# Reshaping a minibinder for ARL4C

The starting design is a 63-residue minibinder that lays its first and third helices against the target, ADP-ribosylation factor-like protein 4C (ARL4C).

Starting design: SEDEEEERELIYEIKELHVELYNNGGNDPELIREIKKAIKKLSKFGNDEVLKEMEEVLEILQQ

Target: MGNISSNISAFQSLHIVMLGLDSAGKTTVLYRLKFNEFVNTVPTIGFNTEKIKLSNGTAKGISCHFWDVGGQEKLRPLWKSYSRCTDGIIYVVDSVDVDRLEEAKTELHKVTKFAENQGTPLLVIANKQDLPKSLPVAEIEKQLALHELIPATTYHVQPACAIIGEGLTEGMDKLYEMILKRRKSLKQKKKR

Backbone model:
């Protein structure tokens, strides 16, 4: 009946935290997912929540509760707390702002190495890929040292341009796949 | 389990109240009282680390 996909019922919401340094385009990603069209509005406050029913891809129709936590330094202590009890983490990275990649790496590793976050699927959105000086995803993966997260954290790096919405459906499909796989794995461990 | 689901829903409730407090400037006494009440309810689940985190967030938001 629904045995293969039974990890997520039609009435459950996915809880997803969105993290990233200030100005990486995190809120643009959020509103692009919400409105499914070009929106030139970027809230600058740094603490939002939105309930969105996904409208595209294999995750179409799945309800998500997004927690958009600000990337300014004074709000980063909240990242640990707000990543707790989430089904997935979205980490938005500015692919052109090379000078801040080490900072982005440091903050990402802090969140993923917290014991309660081990095993939570990670979607890294390499944003601003439309710009000519953007780093390719392989270089983003290298500079963020994402290989160090394996095997505790499953991740995917998605090239994207949030302003035009390119890459976001693909990224959400991948995140959804990772969430389902993790839920299936956890269900089997309880049976043992 | 039913307890795990109840704990998660309370955590989500506190998260929403935190956002509301932040958006209202961090000094709304009724919201602060409501958050403290919800944190007290959360204490019955015995997760001291979560309680410490929720109180720490409340302190940050009041600055």
């Amino acid at each position: 009946m629904g045995n293969i996909s039974s990890n997520i019922s039609a009435f459950q919401s996915l809880h997803i935290v969105m993290l990233g340094l200030d100005s990486a385009g995190k809120t643009t990603v959020l509103y692009r997912l919400k409105f499914n069209e070009f929106v030139n509005t970027v809230p600058t406050i740094g603490f939002n929540t939105e309930k969105i029913k996904l409208s595209n891809g294999t995750a179409k129709g799945i309800s998500c509760h997004f927690w958009d936590v600000g990337g300014q330094e004074k709000l980063r202590p909240l990242w640990k707390s707000y990543s707790r009890c989430t089904d997935g983490i979205i980490y938005v990275v500015d692919s052109v702002d090379v000078d801040r990649l080490e900072e982005a790496k440091t903050e990402l590793h802090k969140v993923t190495k917290f014991a309660e976050n081990q095993g939570t699927p990670l979607l890294v959105i390499a944003n601003k890929q439309d710009l000519p000086k953007s780093l390719p995803v392989a270089e983003i993966e290298k500079q963020l040292a994402l290989h160090e997260l394996i095997p505790a954290t499953t991740y995917h790096v998605q090239p994207a341009c949030a302003i035009i919405g390119e890459g976001l459906t693909e990224g959400m499909d991948k995140l959804y796949e990772m969430i389902l796989k993790r839920r299936k794995s956890l269900k089997q461990k309880k049976k043992r | 389990s039913e307890d795990e689901e109840e704990e998660r829903e309370l955590i989500y409730e506190i998260k929403e109240l935190h956002v509301e407090l932040y958006n209202n400037g961090g000094n709304d006494p009724e919201l602060i009282r409501e958050i403290k009440k919800a944190i007290k309810k959360l204490s019955k689940f015995g997760n001291d680390e979560v309680l410490k985190e929720m109180e720490e967030v409340l302190e940050i938001l009041q600055q």

Helix 1 covers the target's F47, W67, Y82 and C85, while helix 3 meets target L78 and R84. All structures and binding outcomes here are computer predictions, not measurements. Each design is made from, and compared with, the best so far, called the baseline. Swaps always name binder residues.

## 1. Y12H, Y22E

Q: In helix 1, Y12 touches target H15 and C85, and Y22 touches target I45 and F47. Do Y12H and Y22E improve predicted binding?

A: No, they set it back. H12 keeps the tyrosine's contacts, but E22 loses target I45. A carboxylate probably suits this nonpolar patch poorly.

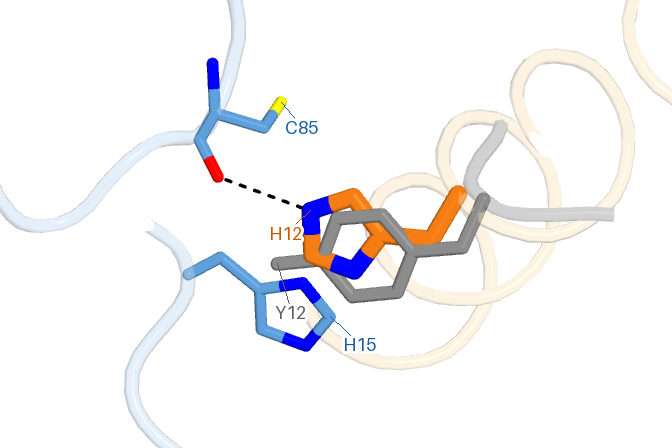
Y12H beside target H15 and C85, with the old side chain gray, the new one orange and target residues blue. Throughout, dashed lines are the polar contacts of just the one model drawn; the text counts only contacts that most of the models share.

## 2. R8W, K15F, E16I, E53L

Q: R8 touches target C85, K15 hydrogen-bonds to the backbone of target Y82 and R84, E16 meets target H65 and W67, and E53 pairs with target R84. Could R8W, K15F, E16I and E53L boost affinity?

A: No, predicted affinity falls sharply, and no reliable pose emerges. Replacing four charged side chains with hydrophobic ones plausibly removes polar anchors.

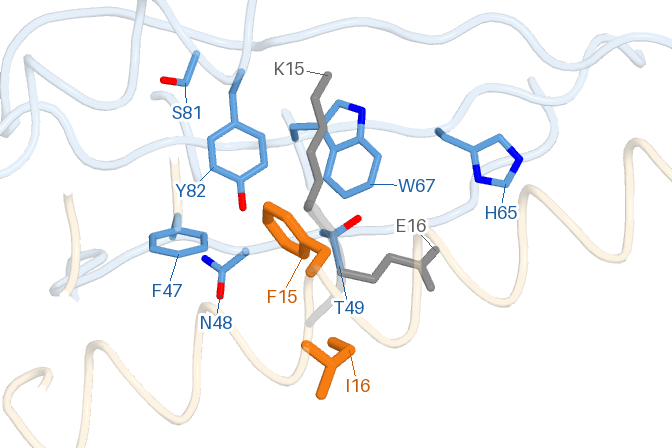
K15F and E16I near target H65, W67 and Y82.

## 3. V19I, V50A, M54F, V57A

Q: V19 rests on target F47 and W67. Along helix 3, V50 meets target R84, M54 grazes target S81, and V57 meets target L78. Is combining V19I, V50A, M54F and V57A affinity-enhancing, affinity-reducing or neutral?

A: Affinity-enhancing in the prediction, so this becomes the baseline. I19 adds target T49, F54 settles against target S81, and both alanines keep their partners. Binder I60 and L61 gain target P77 and L78 respectively, suggesting that helix 3 seats better.

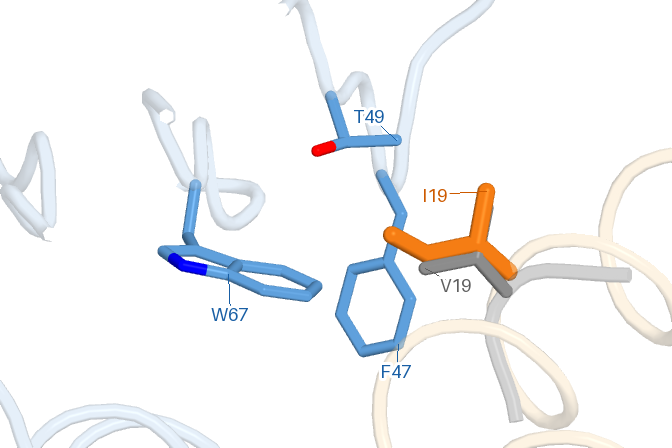
V19I among target F47, T49 and W67.

## 4. N47W, E53A, F54Y

Q: The binder's loop residue N47 brushes target R84, E53 forms a salt bridge with that arginine, and F54 touches target S81. Do N47W, E53A and F54Y improve binding?

A: No, the prediction is a large regression, with no dependable pose. Losing the salt bridge while adding bulk nearby may be responsible.

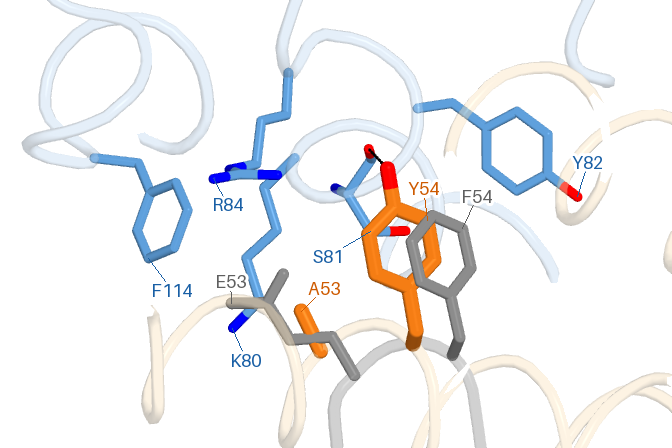
E53A and F54Y near target K80, S81 and R84.

## 5. E16F, E53Y, I60V

Q: E16 touches target W67, E53 engages target K80 and R84, and I60 lies on target P77 and L78. Could E16F, E53Y and I60V strengthen binding?

A: No, computed binding is far weaker and the placement uncertain. One possible cause is that tyrosine cannot supply the negative charge facing target R84.

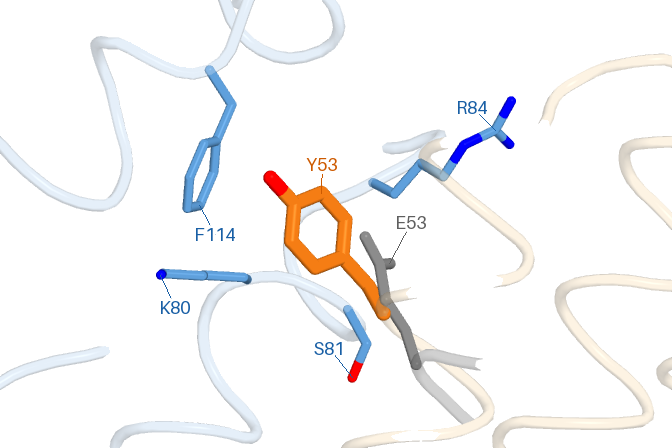
E53Y near target K80, R84 and F114.

## 6. I19A, A50G, E56P, L61P

Q: I19 contacts target F47, T49 and W67, A50 meets target R84, and L61 meets target F47 and L78. E56 has no regular partner. How would you classify I19A, A50G, E56P and L61P together?

A: Strongly affinity-reducing, as modelled. A19 loses target T49 and W67, while helix 3 loses its salt bridge and its hold on target P77 and L78. Glycine and two prolines probably destabilize that helix.

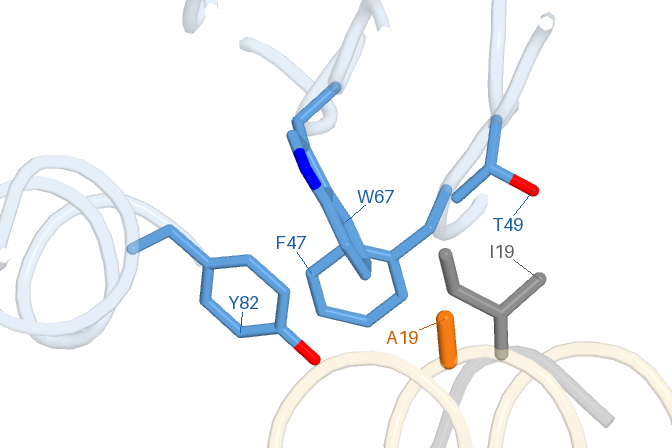
I19A beside target F47, T49, W67 and Y82.

## 7. N47D, E53D, E56L

Q: N47 only skims target R84, E53 touches target K80 and bridges to R84, and E56 makes no lasting contact. Are N47D, E53D and E56L an improvement?

A: Yes, predicted binding improves, and all three enter the baseline. D47 forms a salt bridge with target R84, and D53 with target K80 and R84, while L56 stays unengaged. Better charge pairing appears to outweigh D53's closeness to the target's acidic E116.

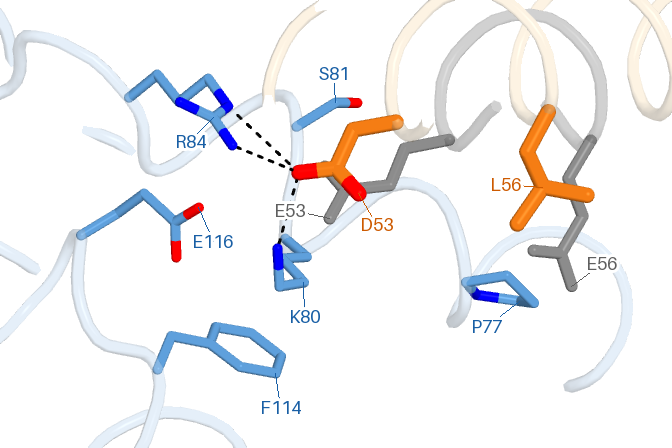
E53D and E56L with target K80, R84 and E116.

## 8. D47N, D53E, A57V

Q: D47 pairs with target R84, D53 with target K80 and R84, and A57 touches target L78. Could D47N, D53E and A57V raise affinity?

A: No, expected affinity drops. N47 loses the salt bridge, though E53 keeps both pairings. V57 still touches target L78, but binder L61 no longer does. The missing charge, the bulkier valine or both may matter.

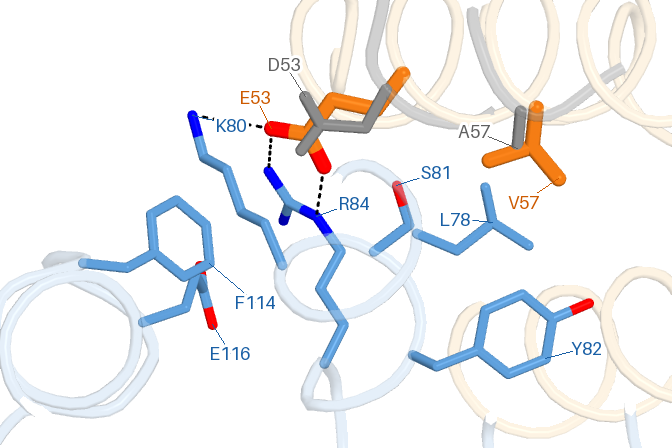
D53E and A57V near target L78, K80 and R84.

## 9. K15L, Y22M

Q: K15 lies against target W67 and Y82 while bonding to the target backbone, and Y22 touches target F47 and L75. Are K15L and Y22M enhancing, reducing or neutral?

A: They greatly reduce predicted affinity. L15 keeps the packing but loses the hydrogen bonds, and M22 touches target G46 and F47. Lysine's amino group probably offers something packing cannot replace, although M22 may contribute.

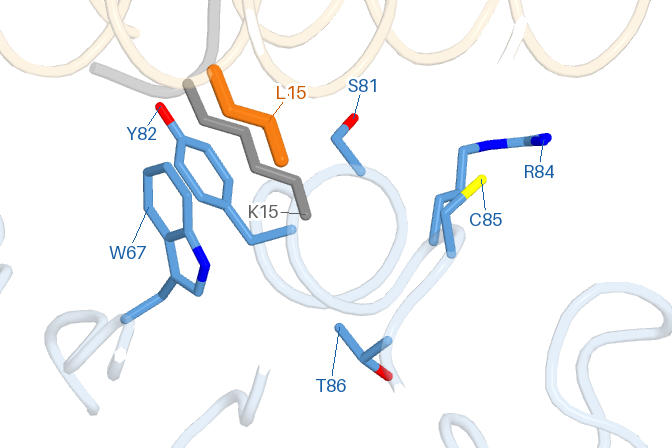
K15L beside target W67, Y82 and R84.

## 10. E2A, E16D, D53E, I60T

Q: E2 has no stable contact, E16 touches target W67, D53 bridges target K80 and R84, and I60 covers target P77 and L78. Do E2A, E16D, D53E and I60T improve binding?

A: No, modelled binding regresses badly. D16 keeps its packing and E53 the salt bridges, but T60 loses target P77, and binder E49 and A57 also lose contacts. Polar threonine may fit this hydrophobic edge poorly.

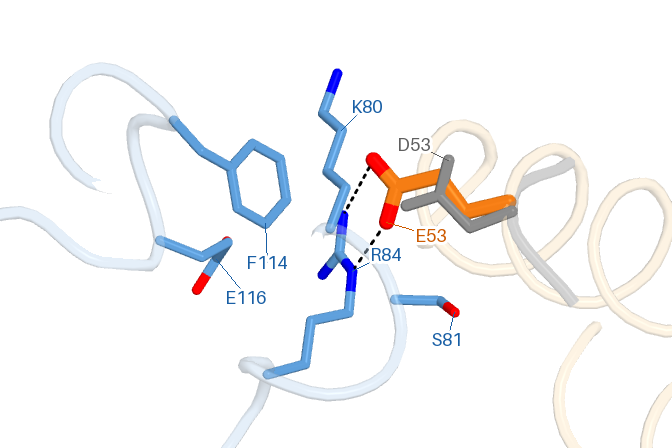
D53E near target K80, S81, R84 and F114.

## 11. K15F, H18Q, F54M

Q: K15 bonds to the backbone of target Y82 and R84, H18 grazes target Y82, and F54 rests on target S81 and R84. Could K15F, H18Q and F54M tighten binding?

A: No, predicted binding is much weaker, with no trustworthy pose. Phenylalanine cannot donate lysine's side-chain hydrogen bonds, which may be part of the reason.

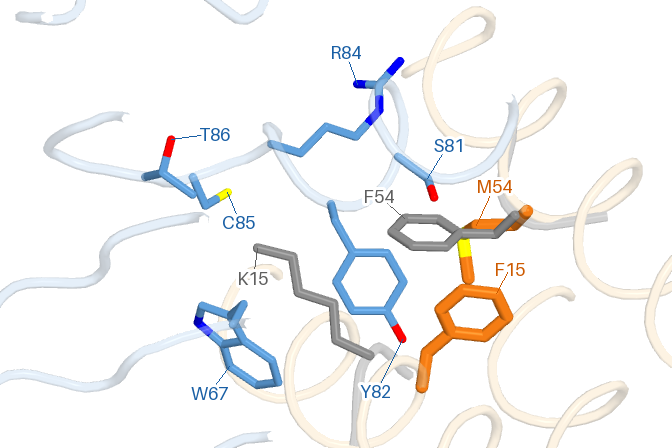
K15F and F54M, laid onto the baseline's pose, near target W67, S81, Y82 and R84.

## 12. A50G, F54H

Q: A50 touches target R84, and F54 touches target S81 and R84. How would you classify A50G with F54H?

A: Affinity-reducing, by prediction. G50 hardly reaches target R84, and H54 trades packing for a hydrogen bond to target S81. That bond apparently cannot offset the lost packing and glycine's flexibility.

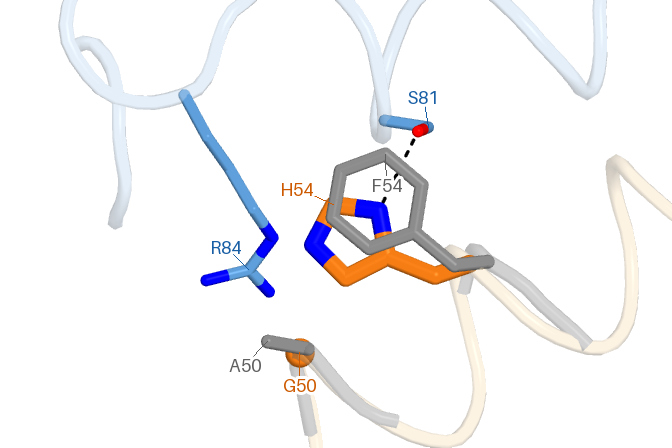
F54H and A50G beside target S81 and R84.

## 13. H18G, K41R

Q: H18 lightly touches target Y82, while K41, in helix 2, has no consistent target partner. Do H18G and K41R improve binding?

A: Yes, computed binding improves, making this the baseline. G18 only brushes target F47 and Y82, R41 gains no partner, and binder E49 and A57 lose contacts. The contacts do not explain the gain.

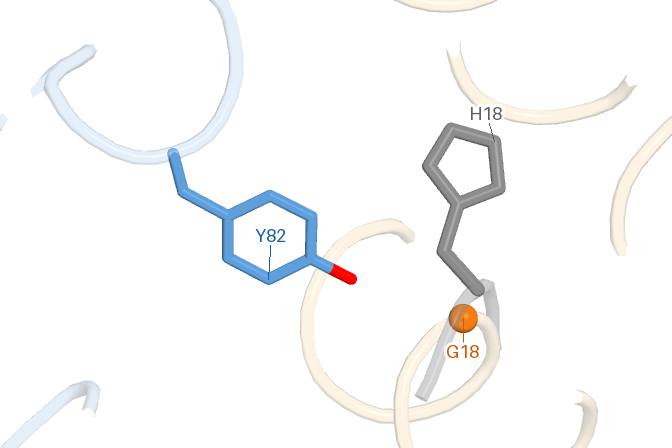
H18G beside target Y82.

## 14. N23E, F54I

Q: N23, in helix 1, touches target T44 and hydrogen-bonds to the backbone of target F47. F54 lies against target S81 and R84. Could N23E and F54I boost affinity?

A: No, it is predicted to fall. E23 loses the hydrogen bond, I54 has no stable contact, and binder D47 loses its salt bridge. Either swap could be loosening the interface.

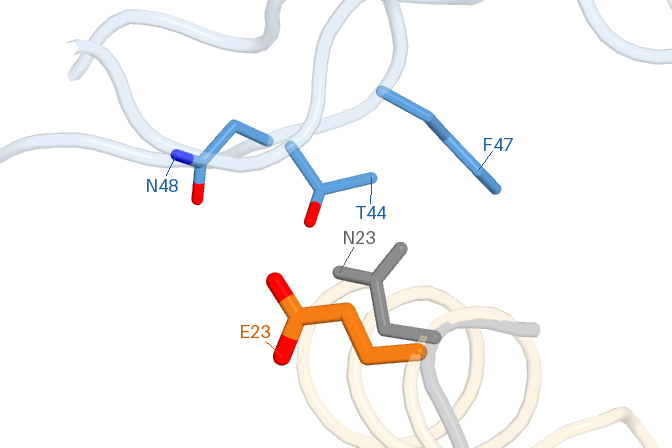
N23E near target T44, F47 and N48.

## 15. K15I, I19W, N23V

Q: K15 and N23 both bond to the target backbone, while I19 nestles among target F47, T49, W67 and Y82. Are K15I, I19W and N23V enhancing, reducing or neutral?

A: They reduce modelled affinity. I15 and V23 lose the side-chain hydrogen bonds. W19 keeps most of the packing and bonds to the backbone of target F47, perhaps compensating in part.

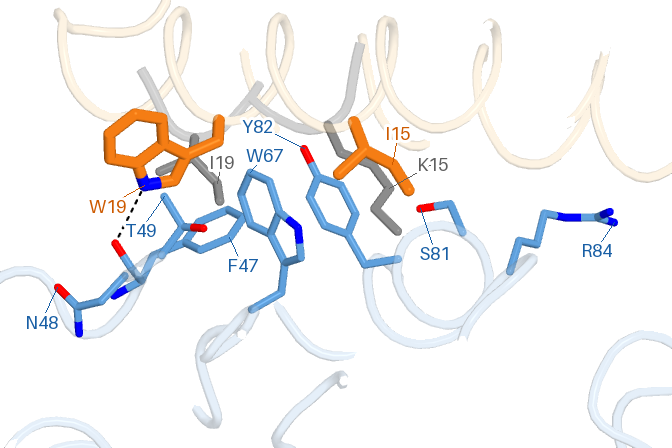
I19W and K15I among target F47, W67 and Y82.

## 16. K15Y, F54V

Q: K15 engages target W67, Y82 and R84, and F54 contacts target S81 and R84. Are K15Y and F54V an improvement?

A: No, predicted binding is far worse, and no convincing pose appears. Tyrosine may not fit lysine's site, and valine may be too short to replace the ring.

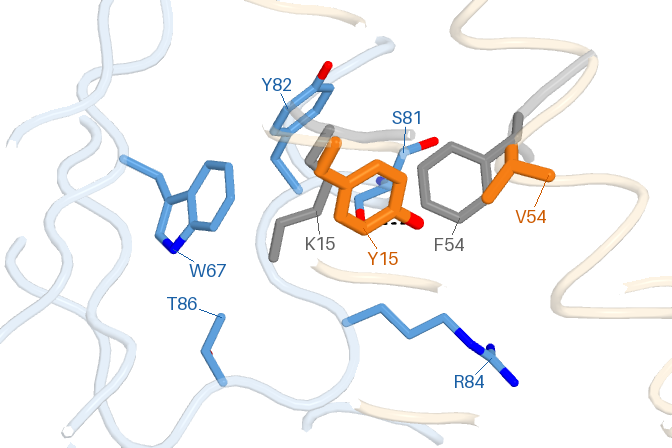
K15Y and F54V near target W67, S81, Y82 and R84.

## What the target wants

Design 13 is the best overall, with predicted binding far better than the start. It carries H18G, V19I, K41R, N47D, V50A, E53D, M54F, E56L and V57A.

Final design: SEDEEEERELIYEIKELGIELYNNGGNDPELIREIKKAIKRLSKFGDDEALKDFELALEILQQ

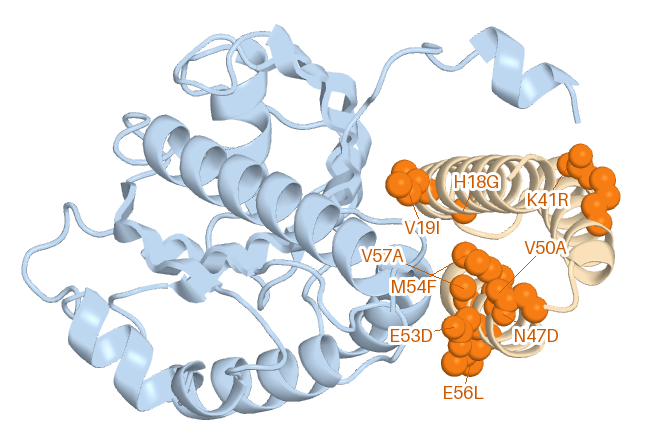
The final complex, with the target pale blue, the binder pale orange and side chains that differ from the start as orange spheres.

Because swaps always come in groups, preferences at single positions are inferences. On helix 1, the predictions favor I19 and Y22 against the target's aromatic surface around F47, with Y12, K15 and N23 hydrogen-bonding to its backbone. Every design that replaces K15 fares worse.

In the loop and helix 3, they favor aspartates at binder positions 47 and 53, facing the target's basic K80 and R84 patch. They also favor phenylalanine at 54, small alanines at 50 and 57, and hydrophobic I60 and L61 over target L78.

They disfavor hydrophobic or aromatic replacements at binder positions 15 and 53, giving up F54, acids at 22 or 23, and glycine or proline within helix 3.